Client: What kind of surface does this nanobody cover on its target, a response regulator from Cyclobacteriaceae?

Consultant: A patch of helices and loops, rich in leucine and valine, with charged residues alongside. The structures and binding outcomes discussed here are all computed, not measured.

Client: These are the sequences, with residues numbered sequentially along each chain rather than by an antibody scheme.

Target: MKRSFLVVDDHAIVRYGVALLLKKWYLNPVIYQVGNLKDALGILGGKQVDLVFLDINIPDGRGTDMVHDIKKVNDLTKILVFSALDEEHFASRYLLAGVDGYVHKFSEEKVIQIAIDIILRSGKYVSAKAKEALLGAVLNQEIANPLDRLSARELEIASLLVKGFGNLEISNRFNIHASTVSTYKSRIYEKLNVDNIISLAELFAVNRNVG

Starting nanobody: QVQLQESGGGLVMTGGSLRLSCAVSGRNSGDLLMAWFRQAPGKEREFVSGMSRSGGSTYSADSVKDRFTISRDKTKNTVYLQMNSLKPEDTAVYYCAATRYDLLLEDIILLIMKYWGQGTQVTVSS

A model of the two together, with the target as the first chain:
């Protein structure tokens, strides 16, 4: 059976690496590569795709809302989150949103292969760490975390804001312009319906301590 | 708030069939993961069959997968459980349940349900 894949990541080296692995493991795969969500949705609207590799830290990311966007276009397409973000802290929210697996980018090649095979064969890949996080979140009666609305970049910036970092410090840390930091700050505040740093910090304390 | 109302339960002979219905109403009630559970006397509530929010994926417990089928009529906003080849072991109160989460994983699915119906009794006699 010929498989079709869509790799969504804003780093070309990651897309090329995933494509090489897929060509190693599958016979004559069809592989689409895009750098953002908008282009991913365009491919999904016009092409057959069995599995999406989704980097959740992309420029136009929308947190778990991206999963709903993809499923609106094609609800049969499987979604594997392929992310440098910590599985223990992020996997549960994406799994609850409907992705079919979560794998860290630095995972062993064998783990990535097993995850893909399980998803294509039986539909869900949930690691032991991810299952522990899911059970912990559910048993402690944690409801959908408002921070899930943030992209990975927005969450990183929000986390630094909560720790007391200023716009200049954040600008230097991410090597972006101060005006870009201000834009992220405004989006974070709007998405979370907060208007000051104290409210943002309280939201983090109540919903999750992400370091 | 989402409200769920089961119907279609009753007494049936071994080998018979029943179709359970779950009417779904309330605000924003058209985009939910739907599942059926059952609870026999003295036992824990157990997963029977579920359907993803889109309806594109279904999953049933091994004990019923060849005999029970979940389906949805979106125009009536109603979920069904078609139960064939019924056995005395299927005797239980059957519950319709729903969540806004979209994780159809047997080990977790009971824990993520947010809305529950009152239940409907199914009794399978020899």
């Amino acid at each position: 059976m010929k498989r079709s894949f869509l790799v969504v990541d804003d780093h070309a080296i990651v897309r090329y690496g995933v494509a090489l692995l897929l060509k190693k493991w599958y016979l004559n795969p069809v592989i689409y590569q895009v750098g953002n969500l908008k282009d991913a949705l365009g491919i999904l609207g016009g092409k057959q795709v069995d599995l999406v590799f989704l980097d959740i830290n992309i420029p136009d990311g929308r947190g778990t809302d991206m999963v709903h966007d993809i499923k609106k276009v094609n609800d049969l397409t499987k979604i594997l989150v392929f992310s440098a973000l910590d599985e223990e802290h992020f996997a549960s929210r994406y799994l609850l949103a409907g992705v079919d697996g979560y794998v860290h980018k630095f995972s062993e090649e064998k783990v990535i292969q097993i995850a893909i095979d399980i998803i294509l064969r039986s539909g869900k890949y949930v690691s032991a760490k991810a299952k522990e996080a899911l059970l912990g979140a559910v048993l402690n009666q944690e409801i959908a975390n408002p921070l899930d609305r943030l992209s990975a970049r927005e969450l990183e910036i929000a986390s630094l804001l909560v720790k007391g970092f200023g716009n200049l410090e954040i600008s230097n840390r991410f090597n972006i312009h101060a005006s870009t930091v201000s834009t992220y700050k405004s989006r974070i505040y709007e998405k979370l319906n907060v208007d000051n740093i104290i409210s943002l910090a309280e939201l983090f304390a109540v919903n999750r301590n992400v370091g | 708030q989402v409200q769920l109302q089961e119907s279609g339960g009753g007494l049936v002979m071994t080998g018979g069939s029943l179709r359970l219905s779950c009417a779904v109403s309330g605000r924003n009630s058209g985009d939910l993961l739907m599942a059926w559970f059952r609870q026999a006397p003295g036992k824990e509530r157990e997963f029977v069959s579920g359907m993803s929010r889109s309806g594109g994926s279904t999953y049933s417990a091994d004990s019923v997968k060849d005999r029970f089928t979940i389906s949805r009529d979106k125009t009536k906003n109603t979920v069904y459980l078609q139960m064939n080849s019924l056995k005395p072991e299927d005797t239980a109160v059957y519950y319709c349940a729903a969540t806004r989460y979209d994780l159809l994983l047997e080990d977790i699915i009971l824990l993520i349900m947010k809305y529950w119906g009152q239940g409907t009794q199914v009794t399978v006699s020899s």

Where do they meet?

Consultant: Mostly through the nanobody's CDR3, which lies against target L96, K124, V126, K131 and the helical stretch from L134 to L139. In CDR2, binder S54 reaches target D75. Each design is compared with the parent sequence, meaning the best one so far.

Client: What happens with the CDR3 substitutions Y101L and L111K?

Consultant: A large predicted loss. In the parent sequence, Y101 rests against target L96, and L111 against V138 and L139. The variant has no reliable placement on the target. Losing a ring or putting charge beside hydrophobic residues could each be responsible.

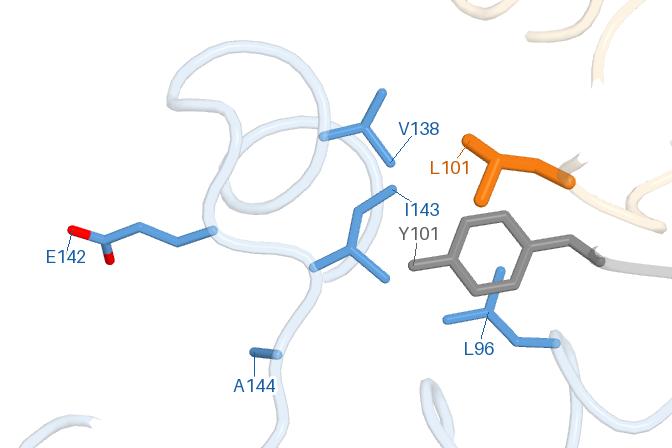
Binder Y101L near target L96, V138 and I143, with the old side chain gray, the new one orange and target residues blue. Here and below, any dashes link polar atoms that lie close in one sampled model; the text counts only contacts that most of the models share.

Client: And D102T alone, also in CDR3?

Consultant: The predicted loss is large. Binder D102 makes a backbone-to-backbone hydrogen bond with target L96 and touches G98, but with threonine no dependable complex emerges. Branching close to the main chain may disfavor the shape that bond needs.

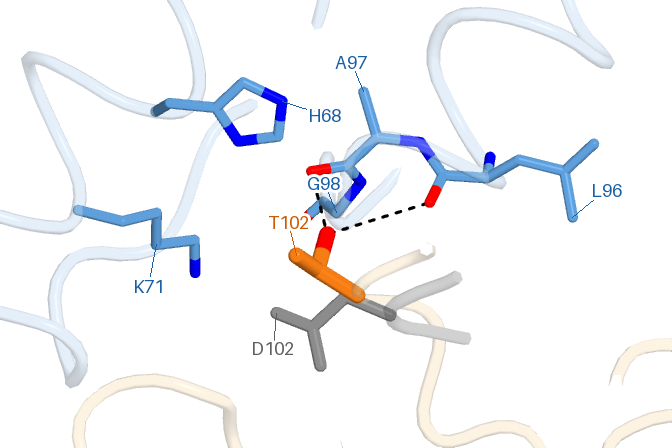
Binder D102T with target L96, A97 and G98.

Client: How about L111F with I112F?

Consultant: That brings a predicted loss. Binder residue 111 trades target L139 for L135 while keeping V138, and residue 112 spreads from V138 to L96, L134 and I143 too. The nanobody shifts, and its L103 leaves target K124. The rings may gain local contact at the expense of the overall fit.

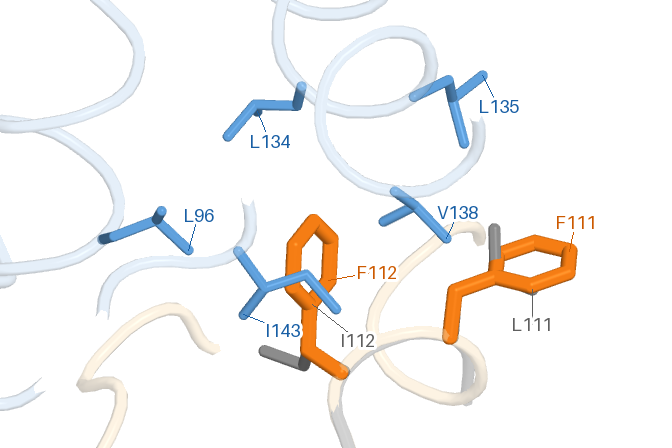
Binder L111F and I112F near target L96, L135 and V138, with the old binder laid onto the new pose.

Client: Take S54H in CDR2, together with Y101I and L111V.

Consultant: Predicted binding suffers a large loss. The original residues hydrogen-bond to target D75, touch L96, and cover V138 and L139, respectively. The new arrangement is too uncertain to read, so no single substitution can be blamed.

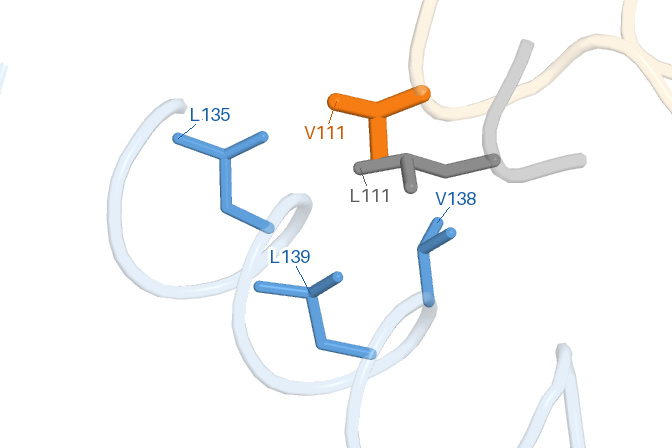
Binder L111V with target L135, V138 and L139.

Client: What do S54Y and D107W do?

Consultant: They give a predicted gain and join the parent sequence. Binder S54 reaches only target D75, whereas tyrosine hydrogen-bonds to H68 and lies against H68, K71, K72 and D75. In CDR3, residue 107 gives up its salt bridge with K131, and the tryptophan covers K131, L134 and L135. Binder L105 also picks up target K124. Rings plausibly suit both sites because lysine's long carbon chain, like leucine, offers nonpolar surface.

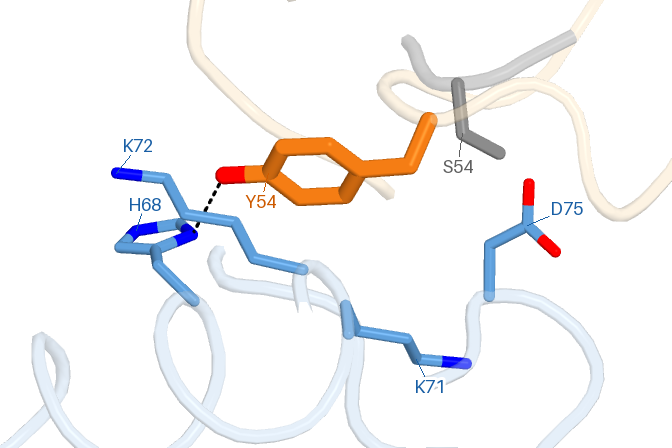
Binder S54Y with target H68, K71, K72 and D75.

Client: From that parent sequence, what about S57G in CDR2 with D102W?

Consultant: The result is a large predicted loss. Binder S57 only grazes target K78, and glycine makes no lasting contact. W102 keeps the backbone bond to L96 but exchanges G98 for H68 and A97. The ring may be too bulky there, or glycine may loosen CDR2.

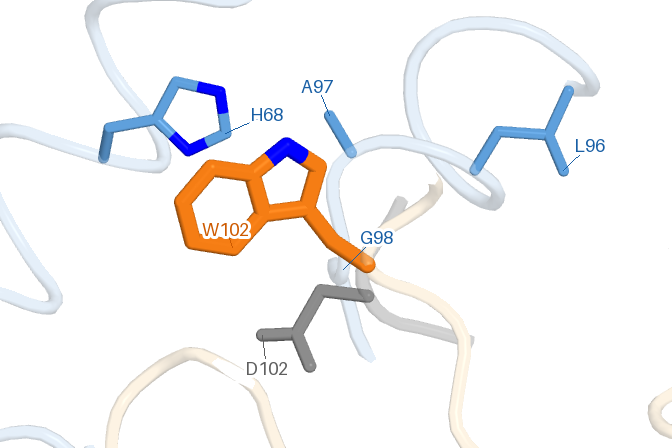
Binder D102W with target H68, L96, A97 and G98.

Client: And L110R with L111Y, in CDR3?

Consultant: Predicted binding is essentially unchanged, so the parent sequence stays. Neither leucine nor arginine at 110 holds a contact with the target, and tyrosine at 111 meets V138 just as leucine does. Both positions seem to have some latitude.

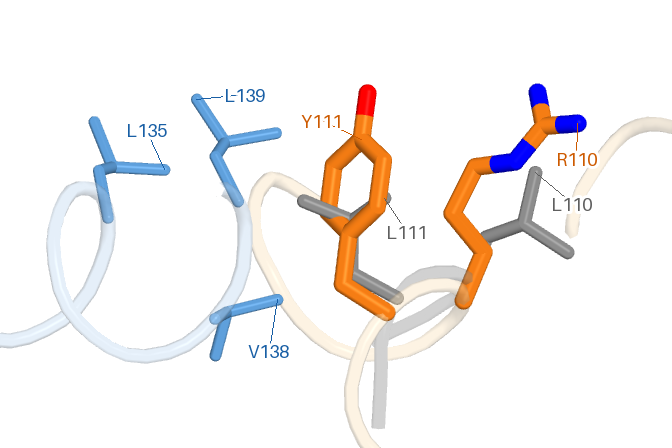
Binder L110R and L111Y with target L135, V138 and L139.

Client: How do Y101H, L105F and I112H fare, all in CDR3?

Consultant: They produce a large predicted loss. Binder residue 101 keeps target L96 but loses I143. Residue 105 adds V126 to K124, and residue 112 goes from brushing L96 and V138 to sitting against them. Histidine may be too polar for this hydrophobic patch, though the phenylalanine could contribute.

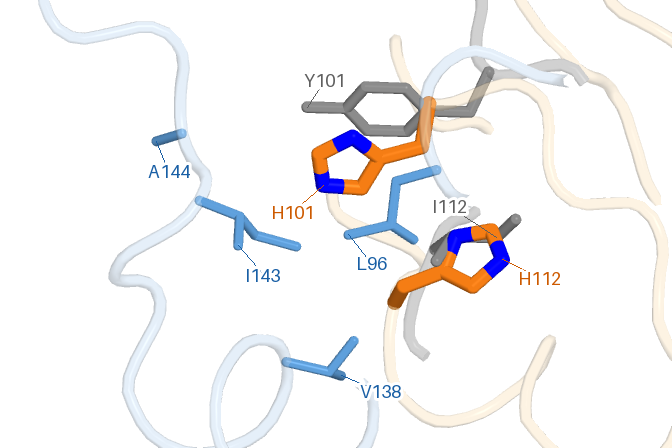
Binder Y101H and I112H with target L96, V138 and I143.

Client: Consider G56S in CDR2, plus L103F and L105F.

Consultant: Here the prediction is a large loss. Binder G56 scarcely reaches target D75 and L76, while serine touches both and hydrogen-bonds to D75. F103 adds L95 and V126 to the leucine's L96, K124 and L134, and residue 105 stays on K124. These richer contacts don't explain the outcome. L105F is shared with the previous design, which makes it a suspect but proves nothing.

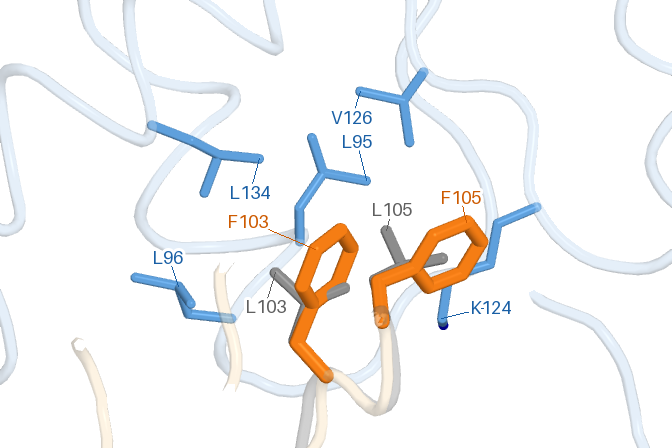
Binder L103F and L105F with target L95, L96, K124, V126 and L134.

Client: What comes of S52Y in CDR2 with D102N and L110R?

Consultant: A predicted gain, and all three are carried forward. Binder residue 52 goes from no stable contact to skimming target D75 and K124. N102 keeps the backbone bond to L96 without the G98 contact, and residue 110 still has no regular partner. Binder S57 now hydrogen-bonds to D75 through backbone and side chain. Asparagine preserves aspartate's shape without its charge, which may help, but the credit belongs to the set.

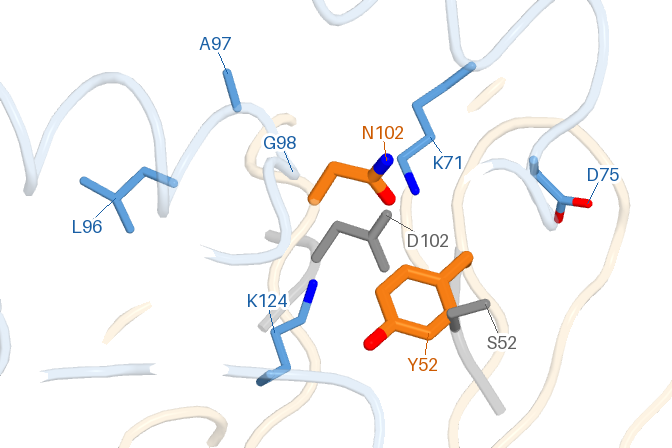
Binder S52Y and D102N with target D75, L96, G98 and K124.

Client: And Y115G, at the end of CDR3?

Consultant: It leads to a predicted loss. Neither residue has a persistent target contact, although binder G55 loses its backbone bond to target D75. The effect is presumably indirect, with tyrosine perhaps supporting a loop shape that flexible glycine cannot.

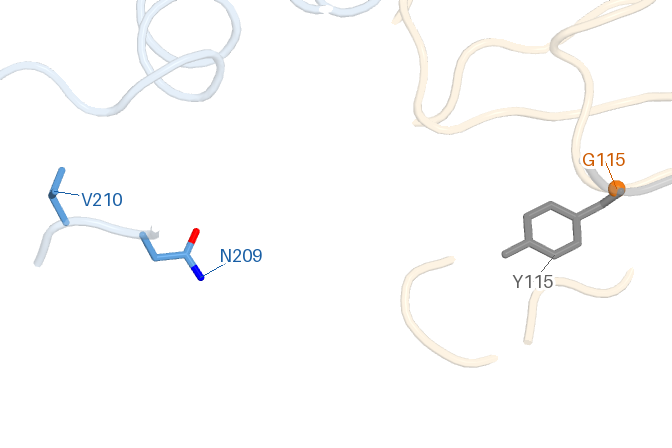
Binder Y115G with target N209 and V210.

Client: What if Y54S puts serine back?

Consultant: That means a large predicted loss. The tyrosine's hydrogen bond to target H68 disappears, along with its contacts to H68, K71 and K72, and serine only brushes D75. Binder S57 also loses its side-chain bond to D75. Since this substitution stands alone, it shows that Y54 matters in this parent sequence, probably by anchoring CDR2.

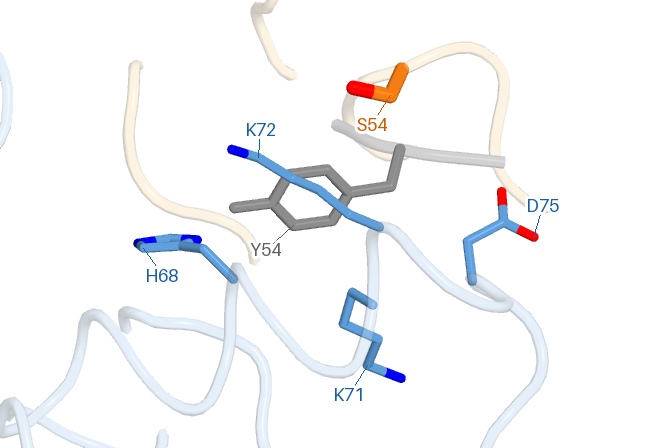
Binder Y54S with target H68, K71, K72 and D75.

Client: How about L103I with W107Y?

Consultant: The prediction comes out about level, and neither is kept. Binder residue 103 retains target L96 and gains L95, but lets go of K124 and L134. Y107 keeps K131 and L135 without L134, while binder L111 gains V138. Similar chemistry seems sufficient here, unless the effects offset each other.

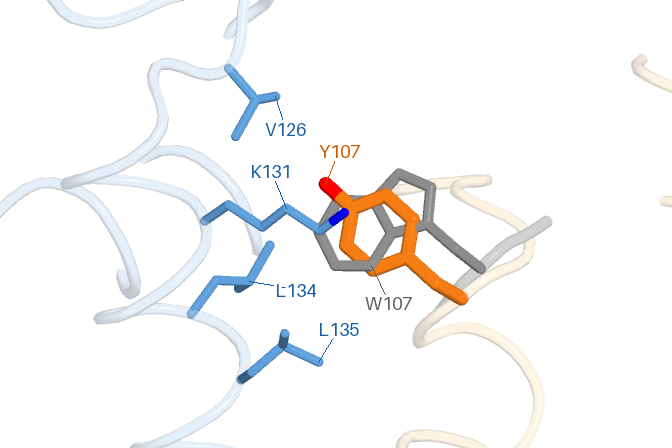
Binder W107Y with target K131, L134 and L135.

Client: And G56H alone?

Consultant: No real change is predicted, so glycine stays. Both residues bond to target D75 through the backbone, which needs no particular side chain. The nanobody moves and its G55 loses its bond to D75, so losing that bond need not be costly.

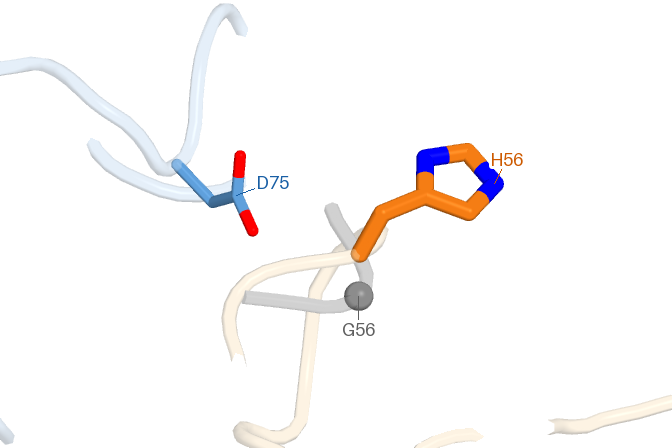
Binder G56H with target D75, with the old binder laid onto the new pose.

Client: What does L104I do in CDR3?

Consultant: It earns a predicted gain and enters the parent sequence. Leucine has no consistent target contact, and isoleucine only just reaches target K124. That hardly explains the result, though its branching might steady the loop.

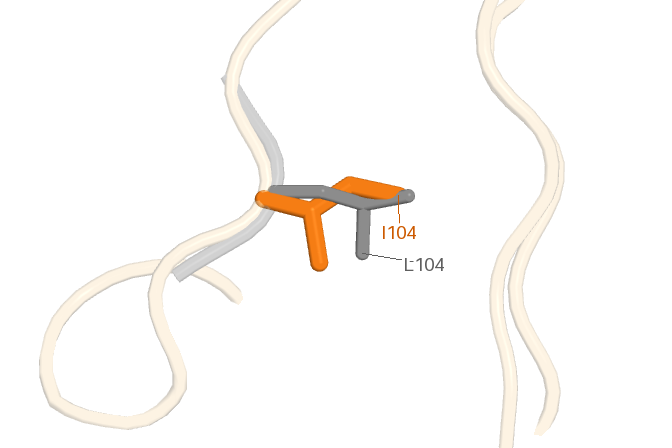
Binder L104I, with no target residue close enough to be drawn.

Client: What about Y54S, S57Y and W107D together?

Consultant: Together they cause a large predicted loss. Binder residue 54 again abandons target H68, K71 and K72 for a light touch on D75. Residue 57 trades its hydrogen bonds to D75 for contact with L76, and D107 restores the K131 salt bridge but leaves L134 and L135. Binder G55 and G56 lose their bonds to D75, and L105 loses K124. Y54S is costly even alone, so the share of the other two is unclear.

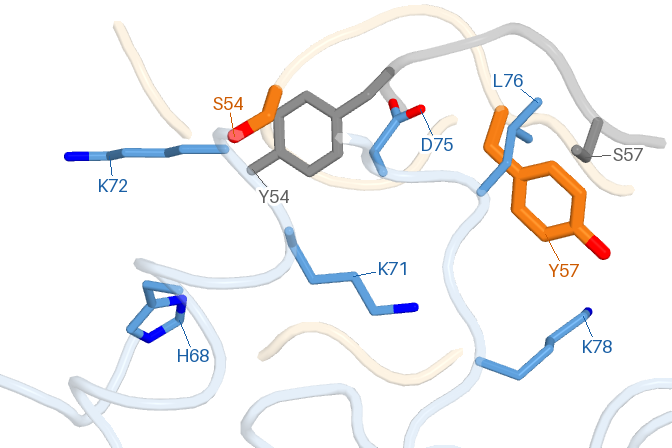
Binder Y54S and S57Y with target H68, K71, K72, D75 and L76.

Client: Which design is best overall?

Consultant: The one carrying S52Y, S54Y, D102N, L104I, D107W and L110R. It shows a large predicted gain over the start, and its interface is modelled with confidence.

Final nanobody: QVQLQESGGGLVMTGGSLRLSCAVSGRNSGDLLMAWFRQAPGKEREFVSGMYRYGGSTYSADSVKDRFTISRDKTKNTVYLQMNSLKPEDTAVYYCAATRYNLILEWIIRLIMKYWGQGTQVTVSS

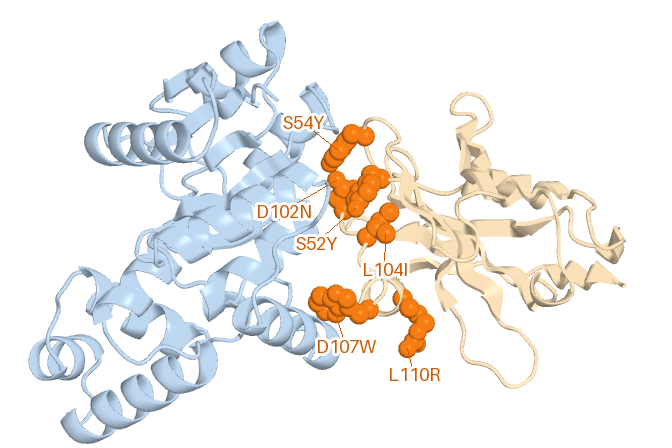
The whole final complex, with the target pale blue, the binder pale orange and side chains that differ from the start as orange spheres.

Client: So what does this target want from a binder?

Consultant: In CDR2, the predictions favor tyrosine at 54, lying against target K71 and K72 and hydrogen-bonding to H68. Next to it, binder G55, G56 and S57 offer hydrogen bonds to target D75, mostly through the backbone.

In CDR3, they favor asparagine at 102, whose backbone bonds to target L96, with hydrophobic side chains around it. Binder Y101 covers target L96 and I143, L103 covers L95, L96, K124 and L134, and L105 meets K124. An aromatic at 107 lies along K131 and L135, while I108 and I112 cover L134, L135, V138 and L96 between them. Binder I104 and Y115 are favored despite little or no direct contact.

The predictions argue against serine at 54, threonine at 102, glycine at 115, and paired phenylalanines at 111 and 112. Replacing Y101 or introducing F105 or W102 also warrants caution, though those losses come only in combinations. Extra contacts alone are no guarantee of a predicted gain on this surface.